# Minibinder design against ribosomal RNA small subunit methyltransferase G

The target was ribosomal RNA small subunit methyltransferase G from *Gracilimonas*.

Target sequence: MEHQILYTPLAYEKAENIRVLFDRHEKELEEYISRLLWWNKKINLVSRDVSRETIKDHVEHSLVLTQSELFEKTAKVIDSGTGGGLPGMPLAICYREKQIHLNDVVTKKVMACRNIASALSLKNISTSSCSIEKVGFAGDELLVSKHAFKIGDLLRMLESKPWGNIILLKGGDEIESELEKAKEPLKVNIIDLMPGFDEEFYKGKAMVEISRISQS

Starting binder sequence: DDDDEREIVELIAEELKKILAAFEAAFSSSSASSVKSALAKLGLDPSSVQSKAKSLIKSAESALKNGQLDKYDSLAKEMFKMDSLLRKVKQ

Predicted structure:
Amino acid sequence: MEHQILYTPLAYEKAENIRVLFDRHEKELEEYISRLLWWNKKINLVSRDVSRETIKDHVEHSLVLTQSELFEKTAKVIDSGTGGGLPGMPLAICYREKQIHLNDVVTKKVMACRNIASALSLKNISTSSCSIEKVGFAGDELLVSKHAFKIGDLLRMLESKPWGNIILLKGGDEIESELEKAKEPLKVNIIDLMPGFDEEFYKGKAMVEISRISQS
Amino acid sequence: DDDDEREIVELIAEELKKILAAFEAAFSSSSASSVKSALAKLGLDPSSVQSKAKSLIKSAESALKNGQLDKYDSLAKEMFKMDSLLRKVKQ
Repeated sequence: MEHQILYTPLAYEKAENIRVLFDRHEKELEEYISRLLWWNKKINLVSRDVSRETIKDHVEHSLVLTQSELFEKTAKVIDSGTGGGLPGMPLAICYREKQIHLNDVVTKKVMACRNIASALSLKNISTSSCSIEKVGFAGDELLVSKHAFKIGDLLRMLESKPWGNIILLKGGDEIESELEKAKEPLKVNIIDLMPGFDEEFYKGKAMVEISRISQS
Repeated sequence: DDDDEREIVELIAEELKKILAAFEAAFSSSSASSVKSALAKLGLDPSSVQSKAKSLIKSAESALKNGQLDKYDSLAKEMFKMDSLLRKVKQ
């Protein structure tokens, strides 16, 4: 299977854009973090005993998606495996004009996310508590996910769907081996985050843009 | 599912009971005067706070009994207001 794979570094200027965006929405993002931490202590939305500082890093990480042309161009985002609302909730806070759908198989996680979105008066959030296989696609949505899927598993679940573009936030080390399980050739841009941020948190992390080759 | 939804409402009821107990402890502590003064600046008194918490607990228990589990959202919002108030007056 011959994929079109490109490796690119995240530009320093793009990391700065993300920091500026975070600062612009700091009050709402900090309120989201507080509510996420409360729920996480009760129902383990993300990981046990996670610090506020670590969640803040994950929120910043979620905003990396905003530096993709695929994200810029879409009006509709599906966040599958959302967990505590990452990356979808930070995106919804910063881009009120985009429709953000939060999807997770775990009902308790979706209930917590719905409560947080409601408390933040986010009118651009919708939710589903089911397998991504049961979520409807029209073909103009951007599917995003943070650490929730191996690429082969995700593509298998989407096999019968008219999915458009996918962006995954995940470790960069096994991307090519995961792509070997794909059943069609793909266009993949693997964006190394470390050069842009130059911070320990981003070591080994990538933004992976995935499209069908016939779509260019 | 219904089990997950019931667990969320049960969790909210439990937290409200802890919040009520924390207010009661604060009103009986050596800092009771300070706590009551902080409440008064917000137009509240110990009786109104305790009555509100008890009412929310009853609402959560009624929701469980009657299967009205979608009320979890409004109950959680009120619980957060009570928790925020507790933290504010105990500073």

All structures and binding effects here were computed rather than measured, and may be mistaken.

## 1. Ile19 to Leu and Lys77 to Thr

Changing the binder's Ile19 to Leu and Lys77 to Thr was expected to help. In helix 4, Lys77 had packed against and hydrogen-bonded to the target's Ser118, whereas the shorter Thr only grazed Asn115. Position 19, in helix 1, made no lasting target contact in either form, and binder Leu11 lost its packing against target Trp38. These contacts did not explain the gain. The candidate became the parent, the design on which further substitutions were made.

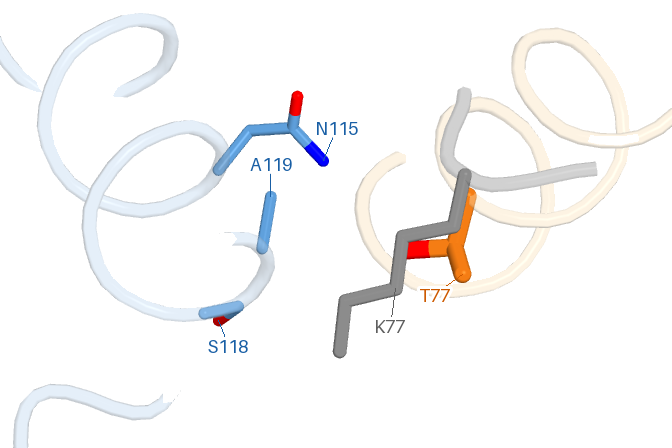
Lys77 to Thr near target Asn115, Ser118 and Ala119, with the old side chain in gray, the new one in orange and target residues in blue. These views use one predicted model apiece and draw its polar contacts as dashes; the text counts only contacts that most of the models share.

## 2. Asp4 to Tyr, Glu5 to Arg and Leu11 to Arg

Together, Asp4 to Tyr, Glu5 to Arg and Leu11 to Arg were expected to hurt badly. In the parent, these helix 1 residues lay against the target's Thr107 and Lys108, Met111, and Lys42, respectively. The candidate had no reliable placement on the target. Trading acids for added positive charge beside target lysines may have caused repulsion, but no single substitution could be blamed. The parent was kept.

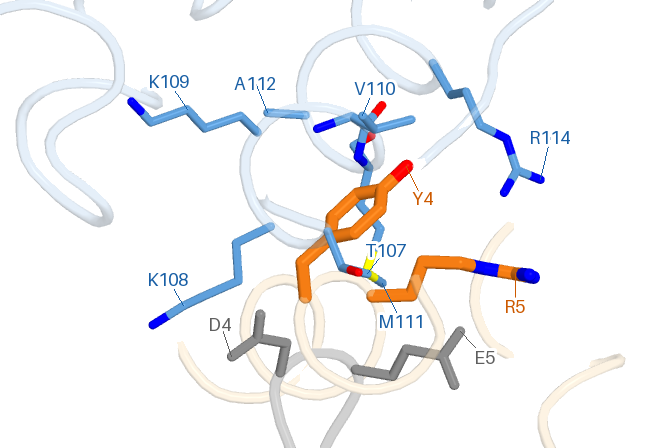
Asp4 to Tyr and Glu5 to Arg near target Thr107, Lys108 and Met111, with the candidate overlaid on the parent's pose.

## 3. Asp4 to Lys, Glu5 to Gln and Tyr72 to Phe

Asp4 to Lys, Glu5 to Gln and Tyr72 to Phe left predicted binding about the same. Lys4 touched only Thr107 of the target, and Gln5 stayed on Met111. Lacking a hydroxyl, Phe72 gave up the hydrogen bond to the Met111 backbone but packed against target Trp39, Met111 and Asn115. Binder Asp73 gained a salt bridge to Arg114, while binder Glu7 lost one to Lys108. Gains and losses may have cancelled, and the parent stayed.

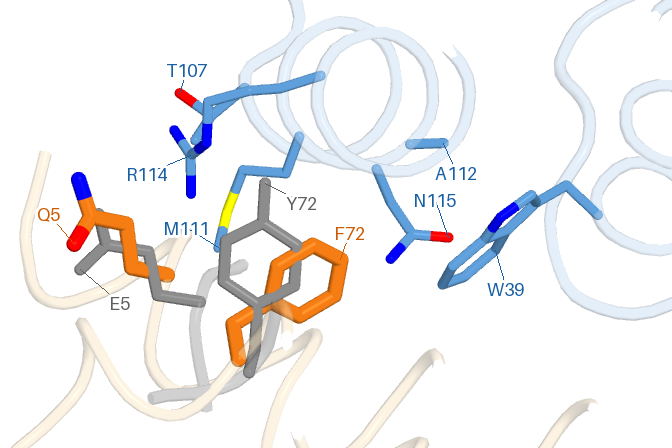
Tyr72 to Phe and Glu5 to Gln near target Trp39, Thr107, Met111 and Asn115.

## 4. Lys88 to Arg

Replacing Lys88 with Arg was expected to make little difference. Neither side chain at this helix 4 position held a contact with the target, and the charge was unchanged. The substitution was not carried forward.

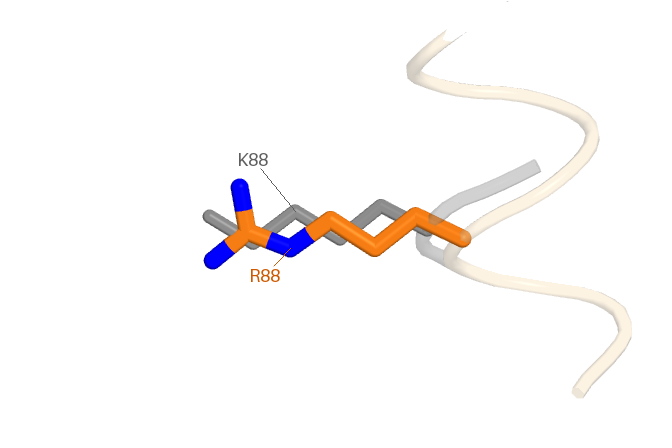
Lys88 to Arg, with no target residue near enough to show.

## 5. Leu11 to Ile

Leu11 to Ile was expected to help. Both side chains packed against the target's Lys42, whose long carbon stem can accept a hydrophobic neighbor. The β-branched Ile may have fitted there better or adjusted how helix 1 sat, since binder Asp4 gained a hydrogen bond to the backbone of target Lys108. This candidate became the parent.

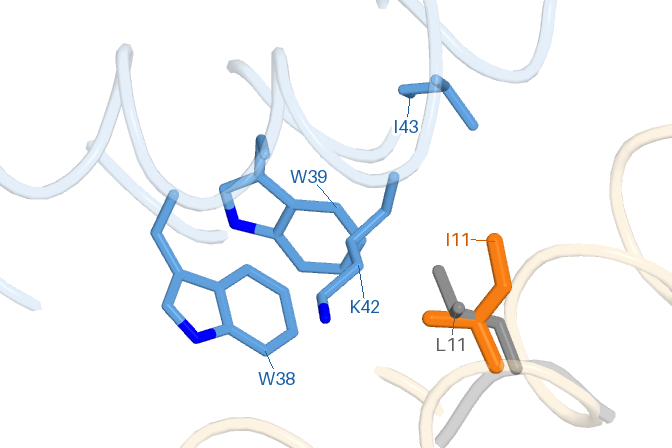
Leu11 to Ile beside target Trp38, Trp39, Lys42 and Ile43.

## 6. Glu5 to Leu, Glu15 to Asp and Met79 to Gln

The combination of Glu5 to Leu, Glu15 to Asp and Met79 to Gln was expected to help. Leu5 offered target Met111 a nonpolar partner in place of an acid. The shorter Asp15 kept the salt bridge to target Lys42 but no longer packed against it or Trp38. Gln79 rested on Trp38 as Met had, and its amide added a hydrogen bond to Lys42.

Binder Ala76 now packed against both target tryptophans, and binder Tyr72 reached Trp39. In exchange, the binder's Asp1 and Asp4 lost hydrogen bonds, and its Ile8 left target Ile43. Closer packing and a second polar partner for Lys42 plausibly outweighed these losses, though the credit could not be divided here. All three substitutions entered the parent.

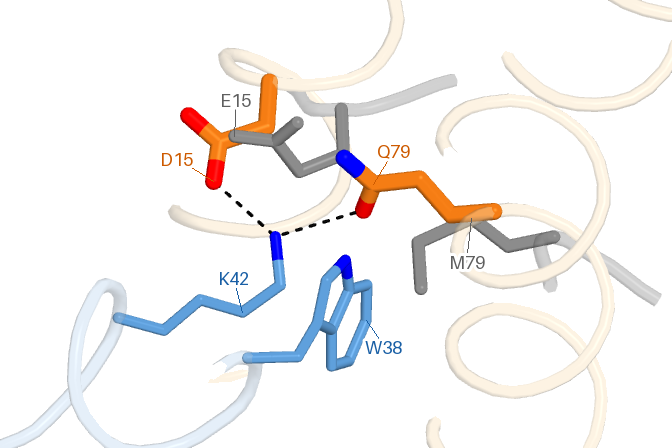
Glu15 to Asp and Met79 to Gln beside target Trp38 and Lys42.

## 7. Phe80 to His

Phe80 to His was expected to hurt severely. In helix 4, Phe80 had covered Ser34, Arg35 and Trp38 on a target helix. His instead packed against target Ala119 and hydrogen-bonded to its backbone. The binder shifted, breaking the salt bridge from its Asp15 to Lys42 and bringing its Lys18 near that same positive charge. The smaller, more polar ring was probably a poor match for the surface Phe had covered. The parent kept Phe80.

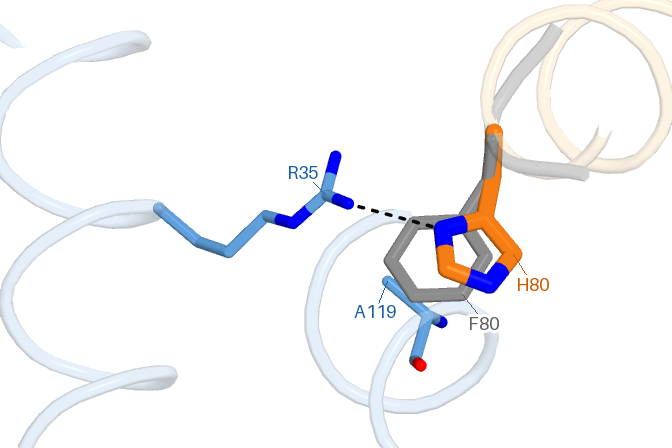
Phe80 to His with target Arg35 and Ala119, the parent overlaid on the new pose.

## 8. Tyr72 to Trp, Thr77 to Lys and Gln79 to Met

With Tyr72 to Trp, Thr77 to Lys and Gln79 to Met, the candidate was expected to suffer greatly. In the parent, Tyr72 engaged target Trp39 and Met111, Thr77 hydrogen-bonded to Asn115, and Gln79 joined Trp38 and Lys42. None of the replacements held a target contact. The binder moved, also losing the Asp15 salt bridge and the hydrogen bonds from its Asp73 to Asn115. New contacts along helix 1 apparently could not make up for the loosening of helix 4, and the parent was retained.

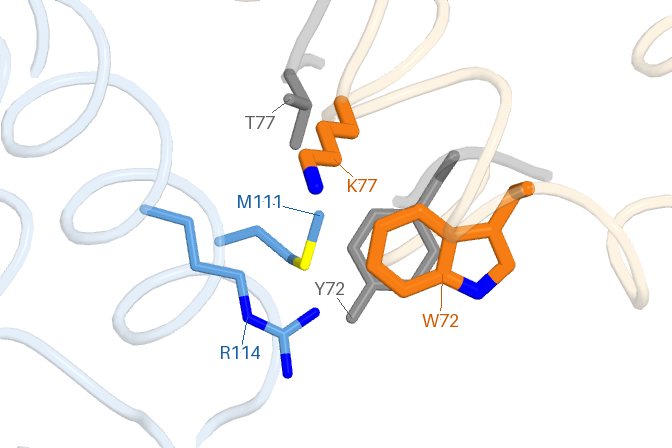
Tyr72 to Trp and Thr77 to Lys with target Met111 and Arg114, the parent overlaid on the new pose.

## 9. Asp15 to Gln

On its own, Asp15 to Gln was expected to hurt a great deal. Gln still reached the target's Lys42, packing against it and forming a hydrogen bond, but a neutral amide could not preserve the salt bridge. This suggested that negative charge mattered here more than contact alone. Asp15 remained in the parent.

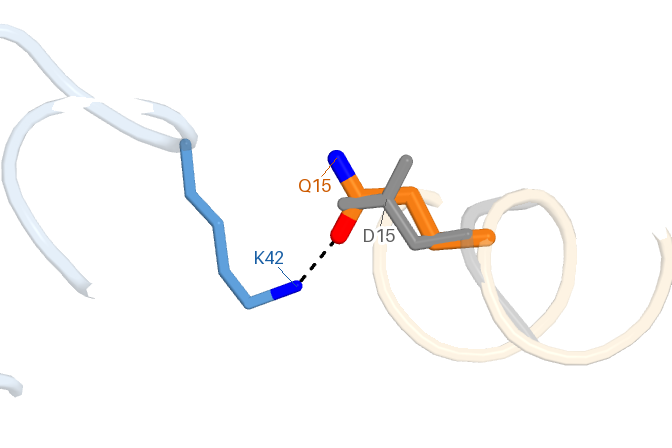
Asp15 to Gln beside target Lys42.

## 10. Asp15 to Glu and Ala76 to Glu

Pairing Asp15 to Glu with Ala76 to Glu was expected to do serious harm. No dependable binding arrangement emerged. Glu15 had paired with target Lys42 in earlier parents, which made Glu76 the likelier cause: it put a larger, charged side chain where a methyl group had fitted against target Trp38 and Trp39. Neither substitution was kept.

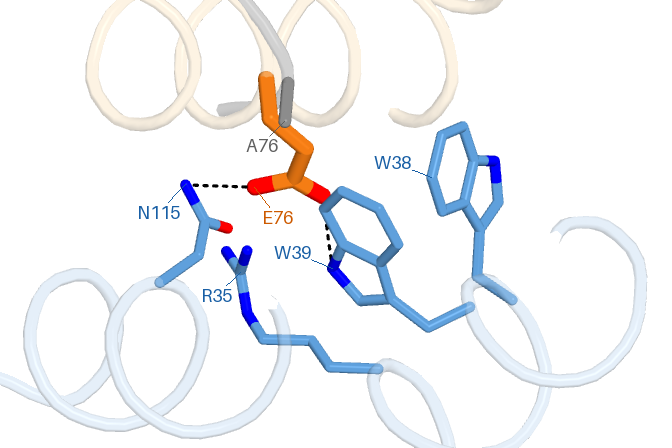
Ala76 to Glu near target Arg35, Trp38, Trp39 and Asn115.

## 11. Leu5 to Phe, Asp73 to Ser and Phe80 to Trp

Leu5 to Phe, Asp73 to Ser and Phe80 to Trp were expected neither to help nor to hurt appreciably. Phe5 stayed on target Met111, Ser73 preserved the hydrogen bonding to Asn115, and Trp80 covered Ser34, Arg35 and Trp38. Position 73 thus seemed not to need a charge, and position 80 seemed to accept a larger ring. The parent was unchanged.

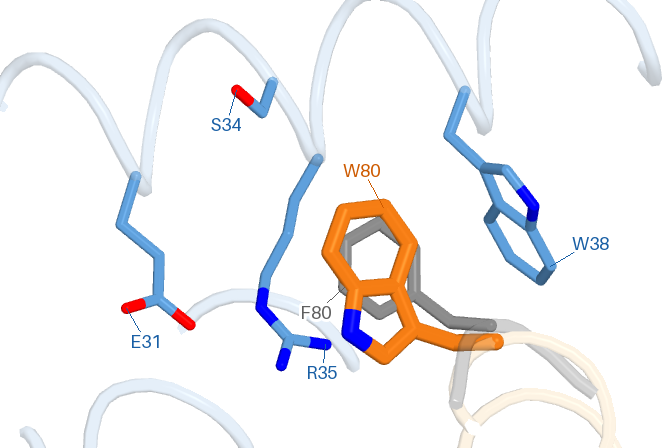
Phe80 to Trp near target Glu31, Ser34, Arg35 and Trp38.

## 12. Asp15 to Glu, Tyr72 to Trp and Gln79 to Met

Combining Asp15 to Glu, Tyr72 to Trp and Gln79 to Met was expected to hurt heavily. Glu15 kept the salt bridge to target Lys42 and touched Trp38, while Met79 stayed on Trp38 without bonding to Lys42. Trp72 packed against target Met111 and Arg114, giving up Trp39 and the backbone hydrogen bond. Binder Ala76 lost both tryptophans, and binder Lys18 approached Lys42. The bulkier ring may have held helix 4 away, although the other substitutions could also have been responsible. The parent stood.

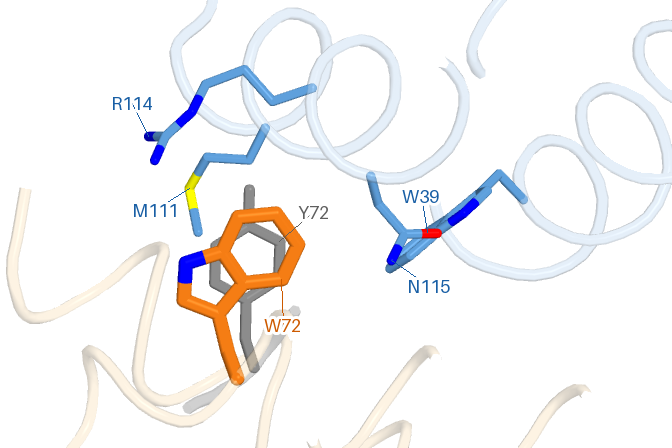
Tyr72 to Trp near target Trp39, Met111, Arg114 and Asn115.

## 13. Ile8 to Thr and Ala76 to Glu

Ile8 to Thr with Ala76 to Glu was expected to hurt sharply. Ile8 had nestled among the target's Trp39, Lys108 and Met111, and Ala76 against Trp38 and Trp39. With both made polar, the binder could not be placed with any certainty. Both candidates carrying Glu76 behaved this way, which pointed toward that substitution without clearing Thr8. The parent was kept.

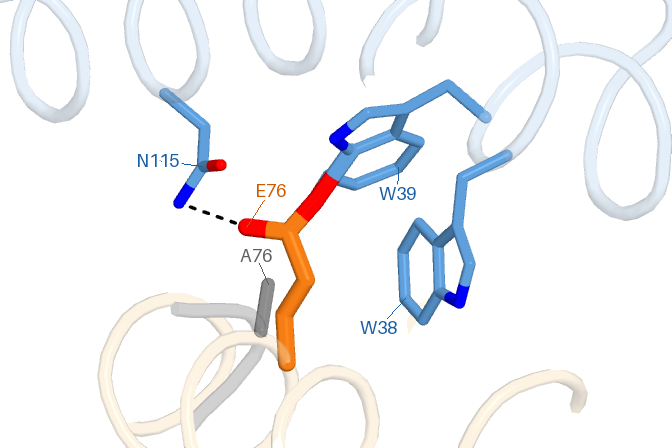
Ala76 to Glu near target Trp38, Trp39 and Asn115.

## 14. Gln79 to Met

Gln79 to Met alone was expected to hurt markedly. Gln had packed against target Trp38 and hydrogen-bonded to Lys42; with Met, the binder took a different pose and this position had no lasting contact. Earlier parents had accommodated Met79, so the amide's bond seemed important specifically in the arrangement reached with candidate 6. This substitution may also have accounted for much of the loss in candidates 8 and 12, leaving the effect of Trp72 uncertain. Gln79 stayed.

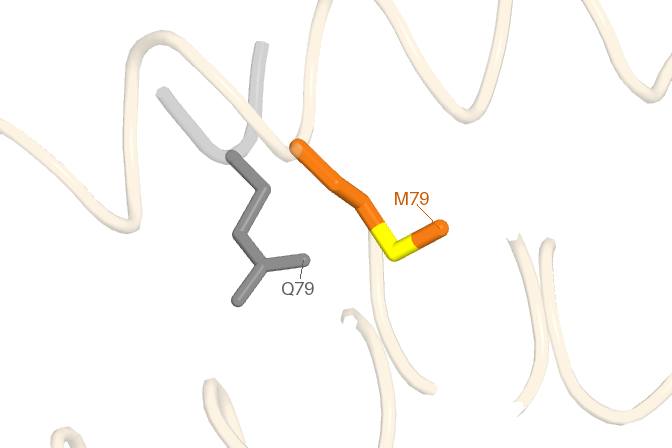
Gln79 to Met, with the parent overlaid on the new pose and no target residue near enough to show.

## 15. Glu14 to Asp

Shortening Glu14 to Asp had essentially no predicted effect. This helix 1 position kept its charge and engaged no target residue in either form. The parent was retained.

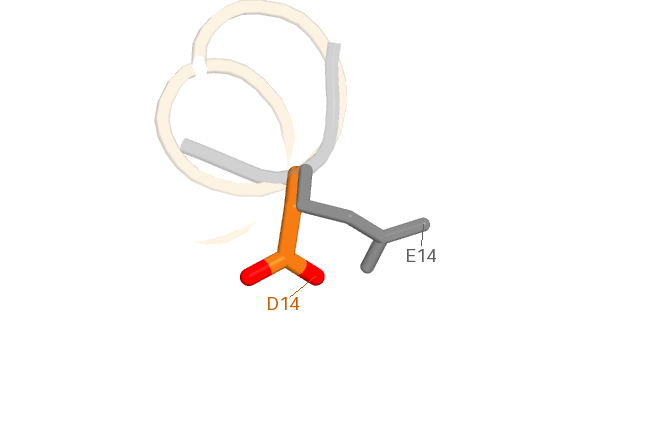
Glu14 to Asp, with no target residue near enough to show.

## The final design and what the target favored

Candidate 6 was the best overall, with a confidently modelled interface and far better predicted binding than the start. It carried Leu5, Ile11, Asp15, Leu19, Thr77 and Gln79.

Final binder sequence: DDDDLREIVEIIAEDLKKLLAAFEAAFSSSSASSVKSALAKLGLDPSSVQSKAKSLIKSAESALKNGQLDKYDSLATEQFKMDSLLRKVKQ

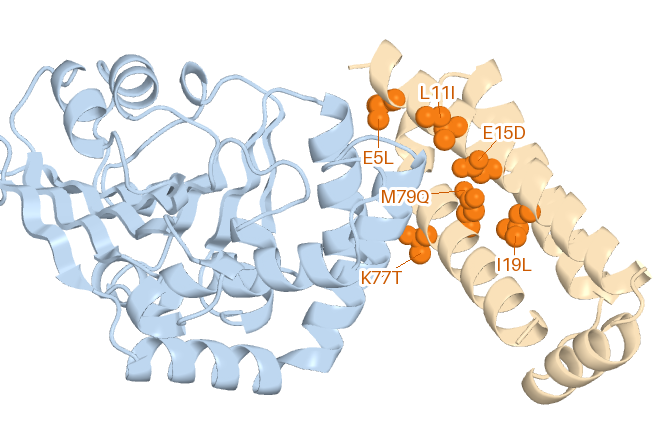
The final complex, with the target in pale blue, the binder in pale orange and the substituted side chains as orange spheres.

The predictions favored nonpolar packing around the target's Trp38, Trp39 and Met111. The binder supplied this through Leu5 and Ile8, the small Ala76, and Tyr72, which also bonded to the Met111 backbone. A large hydrophobic ring suited position 80, with Phe and Trp both accommodated.

Target Lys42 was best served by the binder's Ile11 for packing, Asp15 for charge and Gln79 for a hydrogen bond. Binder Asp4 and Glu7 paired with target Lys108, while Asp73 and Thr77 bonded to Asn115, though these seemed more open to change. Binder Asp83 bonded to Trp38, and Arg87 remained near the like-charged target Lys41, a possible repulsion that went untested.

The predictions argued most directly against Gln15, Met79 and His80 in this binder. Glu76, Trp72, Thr8 and arginines at positions 5 and 11 also warranted caution, but they appeared only alongside other substitutions. Conservative changes at positions 14 and 88, which made no target contact, offered no predicted gain.